User: The target is a DUF7513 domain-containing protein from Pseudomonadota.

Target sequence: MIRHLFGNWRFRSTQPAFAPGEELRVYLTGFDAATGTGVARVGDTVLTVTGASAAQLDQLVNLRVTAFDTDRAAGTAELRDSRDPPGQG

Starting binder: SEEEIEEGYEYLKSLFGEEFERLYILLYLMFYGQEDILEKILKIFEVLFEKVGKEKFSKFLKKLEKRIKKNYLEKSKEEVVEIIKEVVDEFQ

The predicted pose of the binder on its target:
Amino acid sequence: MIRHLFGNWRFRSTQPAFAPGEELRVYLTGFDAATGTGVARVGDTVLTVTGASAAQLDQLVNLRVTAFDTDRAAGTAELRDSRDPPGQG
Amino acid sequence: SEEEIEEGYEYLKSLFGEEFERLYILLYLMFYGQEDILEKILKIFEVLFEKVGKEKFSKFLKKLEKRIKKNYLEKSKEEVVEIIKEVVDEFQ
Repeated sequence: MIRHLFGNWRFRSTQPAFAPGEELRVYLTGFDAATGTGVARVGDTVLTVTGASAAQLDQLVNLRVTAFDTDRAAGTAELRDSRDPPGQG
Repeated sequence: SEEEIEEGYEYLKSLFGEEFERLYILLYLMFYGQEDILEKILKIFEVLFEKVGKEKFSKFLKKLEKRIKKNYLEKSKEEVVEIIKEVVDEFQ
């Protein structure tokens, strides 16, 4: 029986902070079509993502942090996943 | 240890590909910064896989991903571990 492998686990709150310009790969787990914004979490930190679409809900996306409030463990980011390849010129 | 996590990740990824990787990323983000928990989860996955075989473990991965994704933003770390326990019990 595998159940004994679960033992007494100790969970910590982790609230990573991110600097503006920092790039992350995250899961987009919320989406609001009226504003075009998504939501992602990293530990207990929450990022509001602009430039998202419904097609990206429940997908891995790359984002760039635009602002961050360490006291609230929350920030904003813009989506870096473009369907158009860069350098099409 | 970081070496054991990397070894366990690569082992399961080589066998199950994106099916494992998608689930692992959800867990990695949930338990960000808690490598001891991620190592224990990977060990549980390896023991379950070796006990039940590839086809049953693939079904386990799919069901666990679905359970964890539901209301992911509102889930506590404790809830995720309880879900892992429940789905492991179902498949062993």

Model: All structures and outcomes here are predictions rather than measurements, and real binding may differ.

User: What do the binder substitutions L26F and Y72L do? L26 touches target Y27, while Y72 touches target T29 and R41.

Model: Predicted stability is about the same, so the starting design remains the incumbent, the best so far. F26 still meets target Y27, while L72 shifts to target D58.

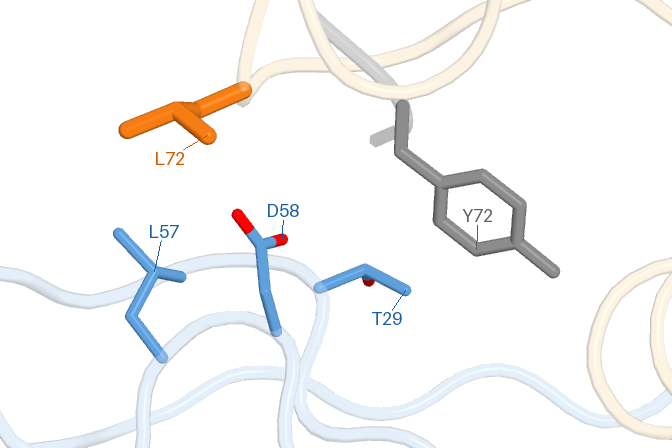
Y72L near target T29 and D58, old binder overlaid on the new pose, with the old side chain gray, the new orange and target residues blue. Only one of the repeated predictions is pictured each time, with dashes for its possible hydrogen bonds; a bond that most other predictions lack is treated as absent in the text.

User: And K69M with K75Q? K69 grazes target D58, and K75's backbone hydrogen-bonds to target R41.

Model: No change in stability is expected, and the incumbent stays. M69 rests against target Y27 and D58. Q75 keeps the bond, plausibly because it needs only backbone.

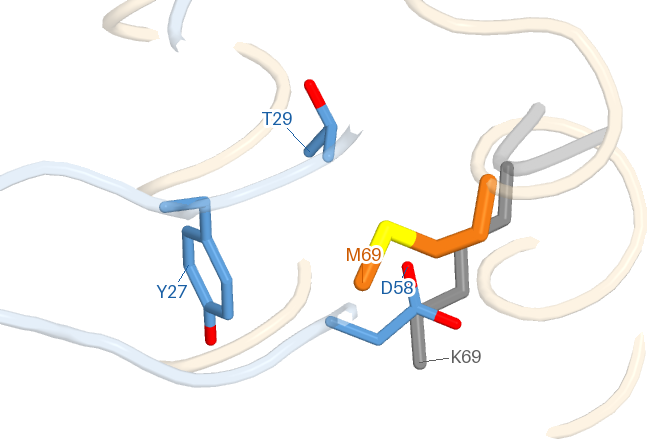
K69M beside target Y27, T29 and D58.

User: What about L73D and K77W? L73 contacts target T29, V39 and R41; K77 touches target F11 and pairs with target D44.

Model: The pair is predicted to be neutral and is dropped. Of those target contacts, D73 retains only T29 and W77 only F11, so the others seem dispensable here.

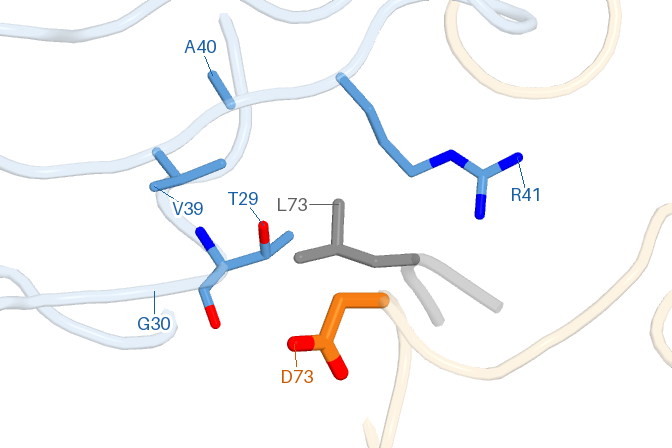
L73D with target T29, V39 and R41.

User: How about Q34E and K75Y? Q34 hydrogen-bonds to the target backbone at R10 and R12, and K75's backbone to target R41.

Model: This variant is predicted to stabilize the complex and becomes the incumbent. E34 keeps the R12 bond and touches target T14, Y75 keeps its backbone bond, and binder K77 gains bonds to target R12 and T14. An acid may suit this arginine-bearing loop, though neither substitution is isolated.

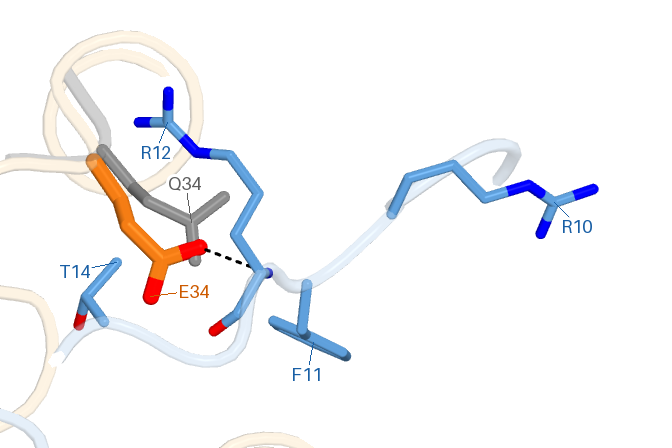
Q34E against target R10, F11, R12 and T14.

User: What follows from K51E and E65N? K51 brushes target M1 and I2; E65 has no steady partner.

Model: They are predicted to destabilize the complex and are discarded. E51 settles against target I2, and binder Y72 trades target Y27 for T29, which doesn't clearly explain the loss.

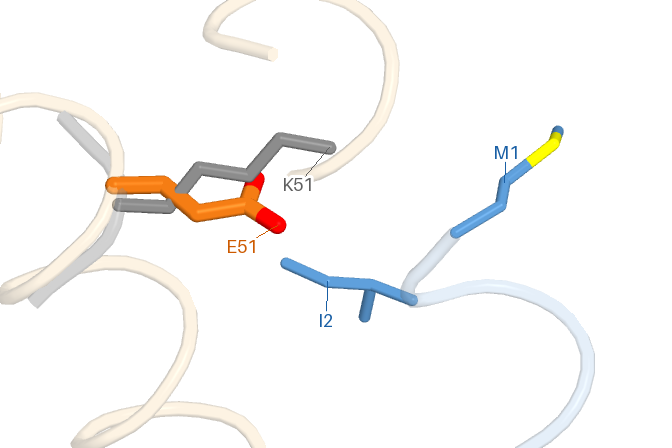
K51E near target M1 and I2.

User: Consider L26I, L73G and K77N. L26 touches target Y27, L73 target T29 and V39, and K77 target F11, R12, T14 and D44.

Model: Strong destabilization is predicted, so the incumbent holds. The binder cannot be placed reliably. Glycine may loosen its loop, and asparagine may fall short of lysine's partners, but the causes are inseparable.

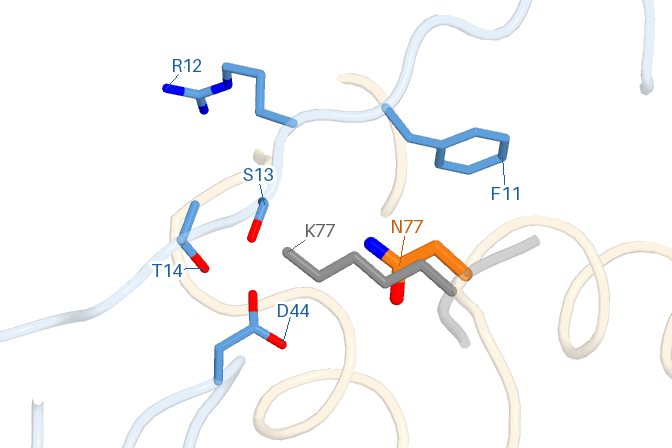
K77N with target F11, R12, T14 and D44.

User: And E21P with Q92M? E21 makes no lasting contact, and Q92 touches target I2.

Model: The complex is expected to be destabilized, so neither stays. M92 still meets target I2. Proline may disturb the binder's second helix, since it lacks a backbone amide hydrogen.

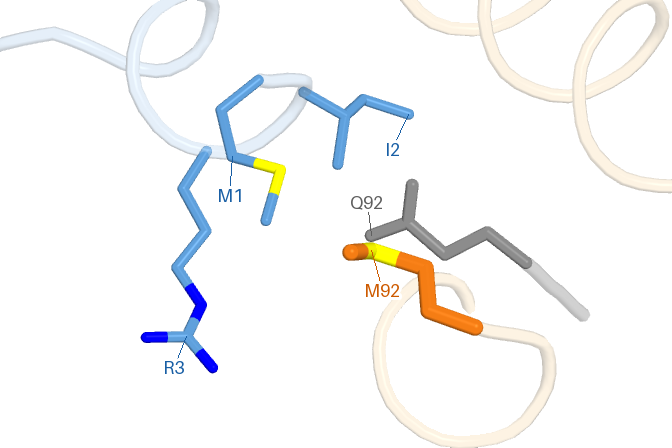
Q92M beside target M1, I2 and R3.

User: What of I44W and Y72L? I44 sits against target L5, F6 and W9, and Y72 against target Y27 and R41.

Model: These are predicted to destabilize the complex greatly and are rejected. No dependable arrangement emerges. Since Y72L is tolerated alongside L26F, suspicion falls on tryptophan overcrowding the hydrophobic patch.

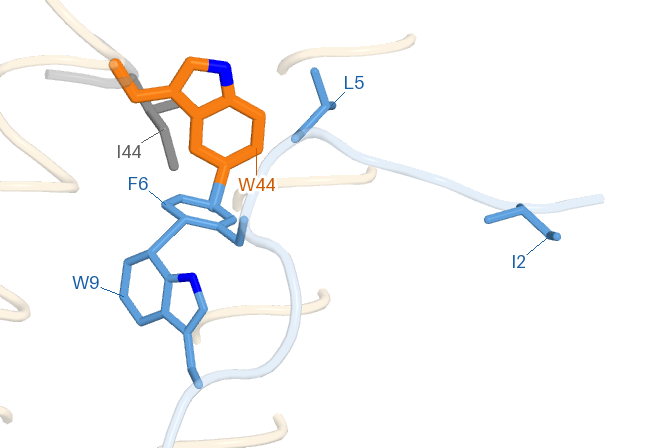
I44W among target L5, F6 and W9.

User: How do M30L, K69A and K85E fare? The old residues touch target R41, Y27 and F6, respectively.

Model: Computed stability holds level, leaving the incumbent in place. All three contacts persist, and E85 bonds to target F6's backbone. Binder I41 and I44 lose target W9, perhaps offsetting the gain.

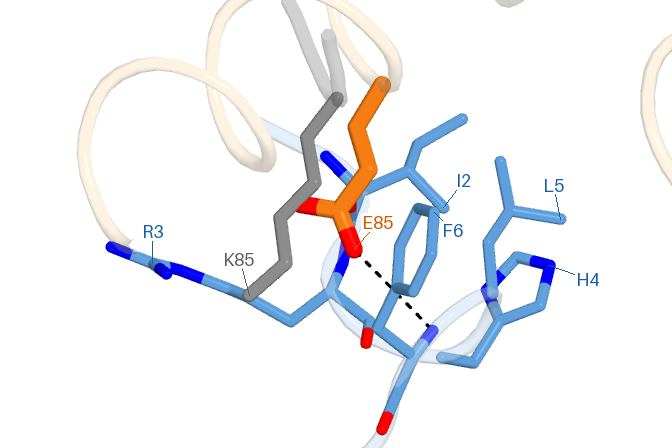
K85E near target R3, L5 and F6.

User: What about I5V and L29Q? I5 has no steady contact; L29 touches target V26 and V42 and shares a backbone bond with target G43.

Model: Together they are predicted to stabilize the complex, giving a new incumbent. Q29 keeps those contacts and adds hydrogen bonds to the target backbone at Y27 and R41. Its amide probably satisfies exposed backbone groups, although V5, still off the interface, could contribute.

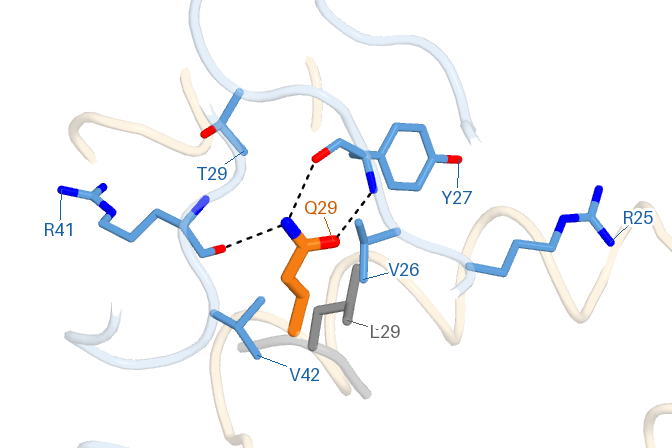
L29Q with target V26, Y27, R41 and V42.

User: And L12F with R22K? L12 lacks a target partner, while R22's backbone bonds to target Y27.

Model: The prediction is a destabilized complex, so both are dropped. Neither new residue holds the target, and binder I25 loses target R25 and L60. The larger F12 might shift the binder's helices.

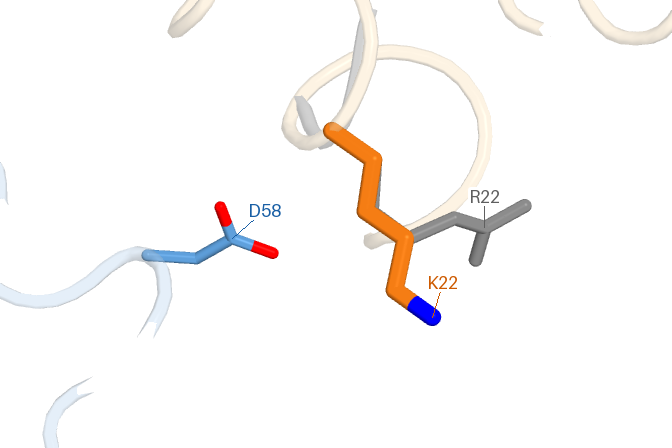
R22K near target D58, old binder overlaid on the new pose.

User: What happens with I25L and V88Y? I25 lies against target R25, Y27 and L60, and V88 against target I2.

Model: They are predicted to destabilize the complex severely, and the incumbent stands. L25 only skims target Y27 and L60, while Y88 moves to target F6. Side-chain shape may matter at either site.

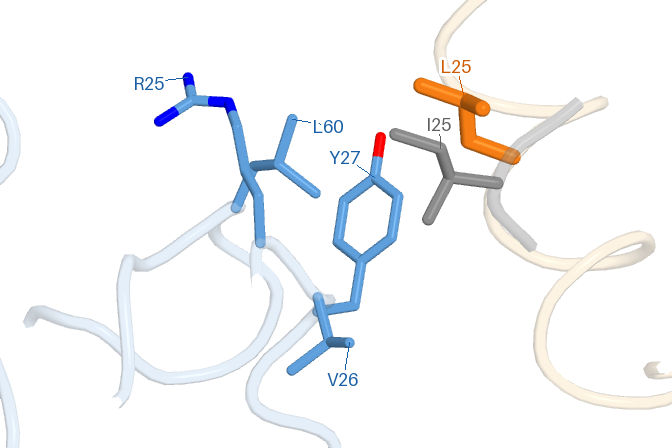
I25L beside target R25, Y27 and L60.

User: How about E34L and L73E? E34 bonds to target R12's backbone; L73 touches target T29 and bonds through its backbone to target R41.

Model: Destabilization is expected, so this variant is set aside. L34 touches target R12 and T14, and E73 target T29, but both hydrogen bonds disappear, which may account for the cost.

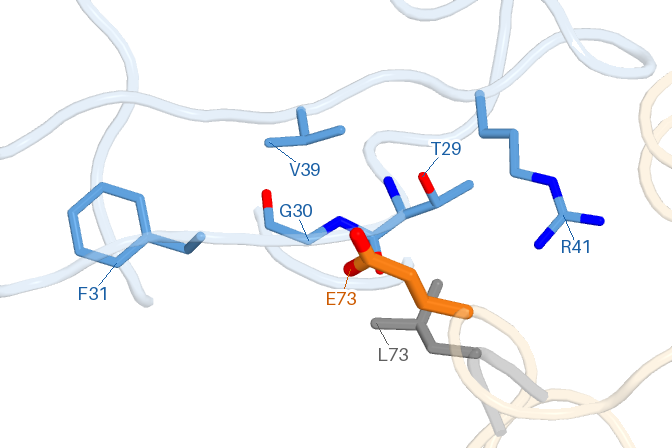
L73E with target T29, V39 and R41.

User: And R22K, Y28K and K69L? R22's backbone bonds to target Y27, Y28 has no steady contact, and K69 meets target Y27 and D58.

Model: Predicted stability is essentially unchanged, as is the incumbent. K22 keeps the bond, K28 stays unengaged, and L69 lies against target Y27 and D58, apparently an adequate replacement.

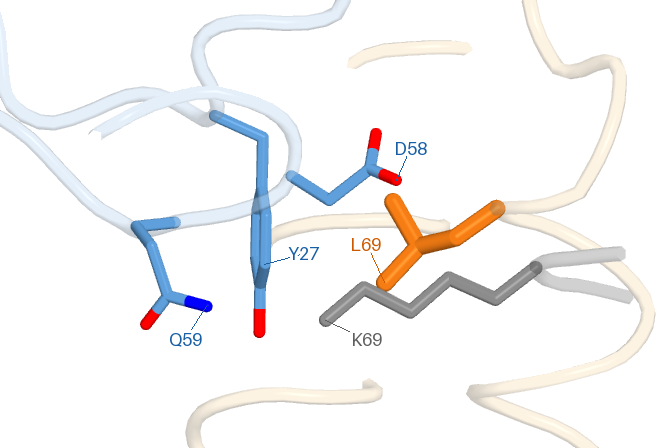
K69L near target Y27, D58 and Q59.

User: What about S58K, K69L and L73E? S58 is off the interface, K69 meets target Y27 and D58, and L73 target T29 and R41.

Model: This combination is predicted to stabilize the complex and takes over as incumbent. E73 hydrogen-bonds to target T29 and forms a salt bridge with target R41. L69 retains both partners, and K58 has none. The bridge may help, but it is absent when L73E accompanies E34L, so context seems important.

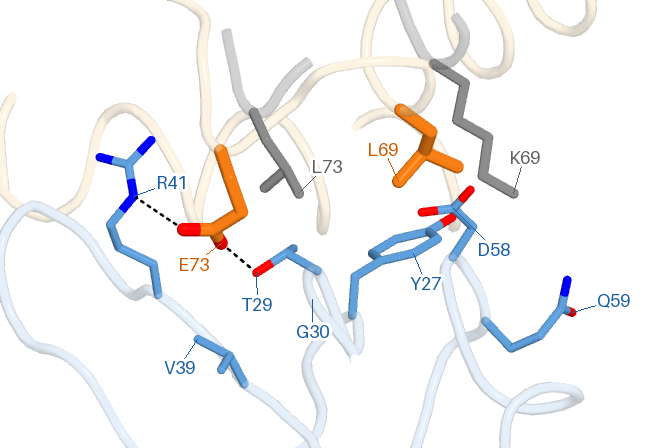
L73E and K69L with target Y27, T29, R41 and D58.

User: How do I25V and Y72M compare? I25 touches target Y27 and L60; Y72 touches target T29 and hydrogen-bonds with target R41.

Model: They are expected to destabilize the complex and aren't kept. V25 holds its contacts, but M72 loses target R41 and binder E73 loses its salt bridge. Tyrosine may help position that arginine in this incumbent.

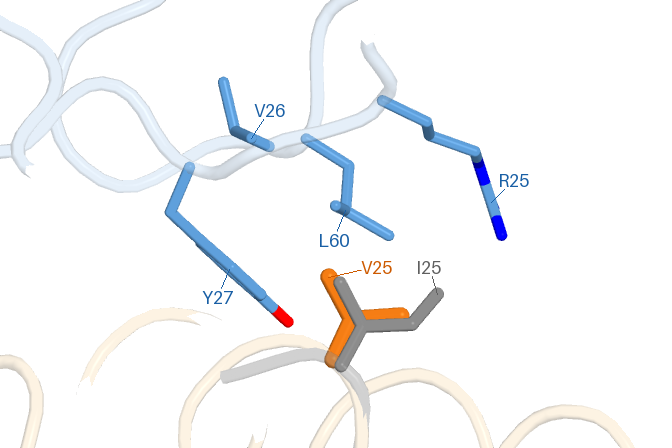
I25V beside target Y27 and L60.

User: Consider E18Q, Y32N and I37K. E18 has no steady partner, Y32 contacts target T14, P16 and V42, and I37 target W9 and F11.

Model: A destabilized complex is predicted, and the incumbent remains. The binder sits differently, with N32 just brushing target G43 and Q18 and K37 unengaged. Losing aromatic and aliphatic packing is a likely cause.

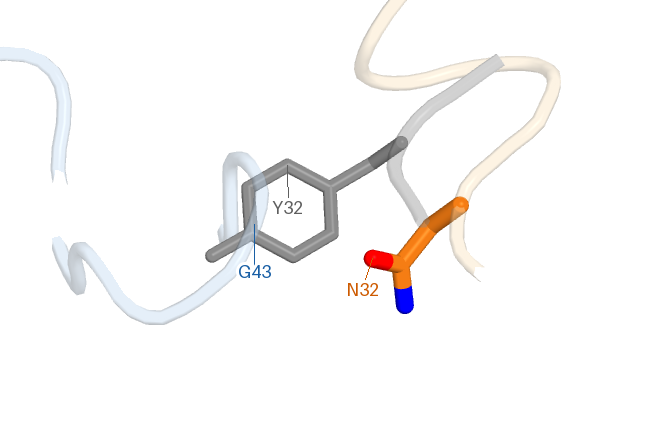
Y32N near target G43, old binder overlaid on the new pose.

User: And E19D with I41L? E19 makes no lasting contact, while I41 touches target W9.

Model: The variant is predicted to stabilize the complex and becomes the incumbent. L41 still meets target W9, D19 stays unengaged, and binder D36 gains a salt bridge to target R12. Leucine may fit the tryptophan better, but the contacts don't settle which substitution helps.

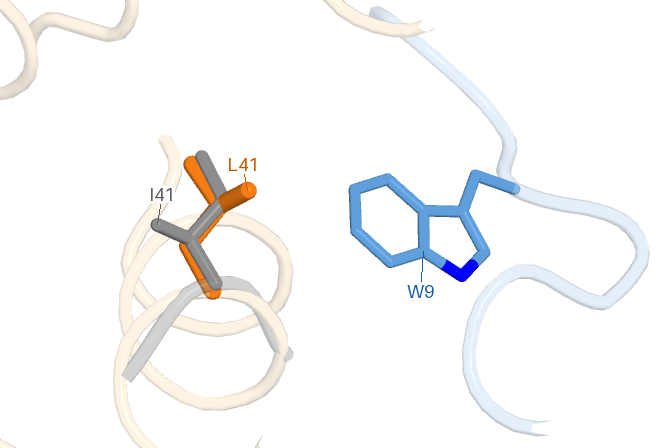
I41L against target W9.

User: What about Y9E and K56R? Neither old residue steadily touches the target.

Model: No shift in stability is predicted, so neither is adopted. Both new residues also stay off the interface, which probably explains it.

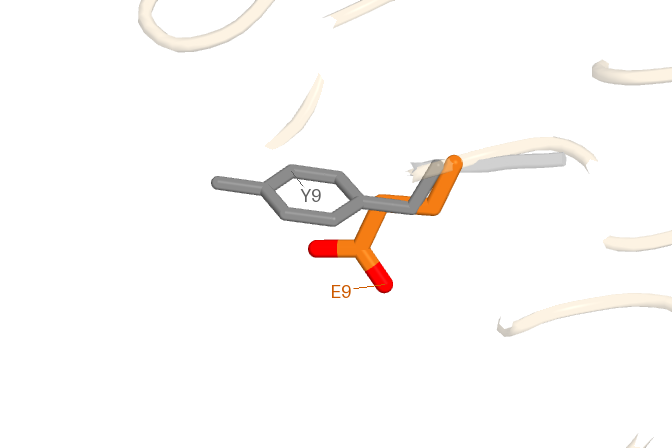
Y9E, with no target residue close enough to draw.

User: Which design is best overall, and what does this target want?

Model: The incumbent, carrying I5V, E19D, L29Q, Q34E, I41L, S58K, K69L, L73E and K75Y, is predicted to form a far more stable complex than the start, with a confidently modelled interface.

Final binder: SEEEVEEGYEYLKSLFGEDFERLYILLYQMFYGEEDILEKLLKIFEVLFEKVGKEKFKKFLKKLEKRILKNYEEYSKEEVVEIIKEVVDEFQ

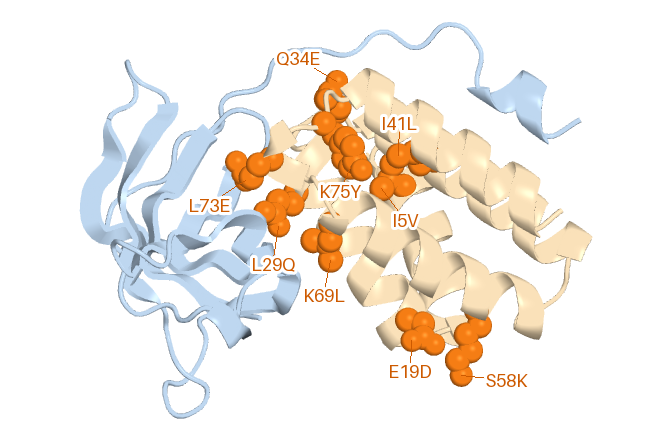
The final complex, target pale blue and binder pale orange, with changed side chains as orange spheres.

The predictions favor moderately sized aliphatic side chains at binder positions 37, 41, 44, 81 and 88, covering target I2, L5, F6, W9 and F11. They also favor binder I25 against target Y27 and L60, and aromatic Y32 against target P16 and V42.

Around that packing, they favor polar partners: binder Q29 and E34 bonding to target backbone, D36 pairing with target R12, and Y72 and E73 holding target R41.

They disfavor variants that add bulk at binder 44 or 88, reshape 25, replace the packing residues at 32 and 37 with polar ones, or introduce proline at 21 or glycine at 73. Because the substitutions come in groups, each preference for a single position is an inference.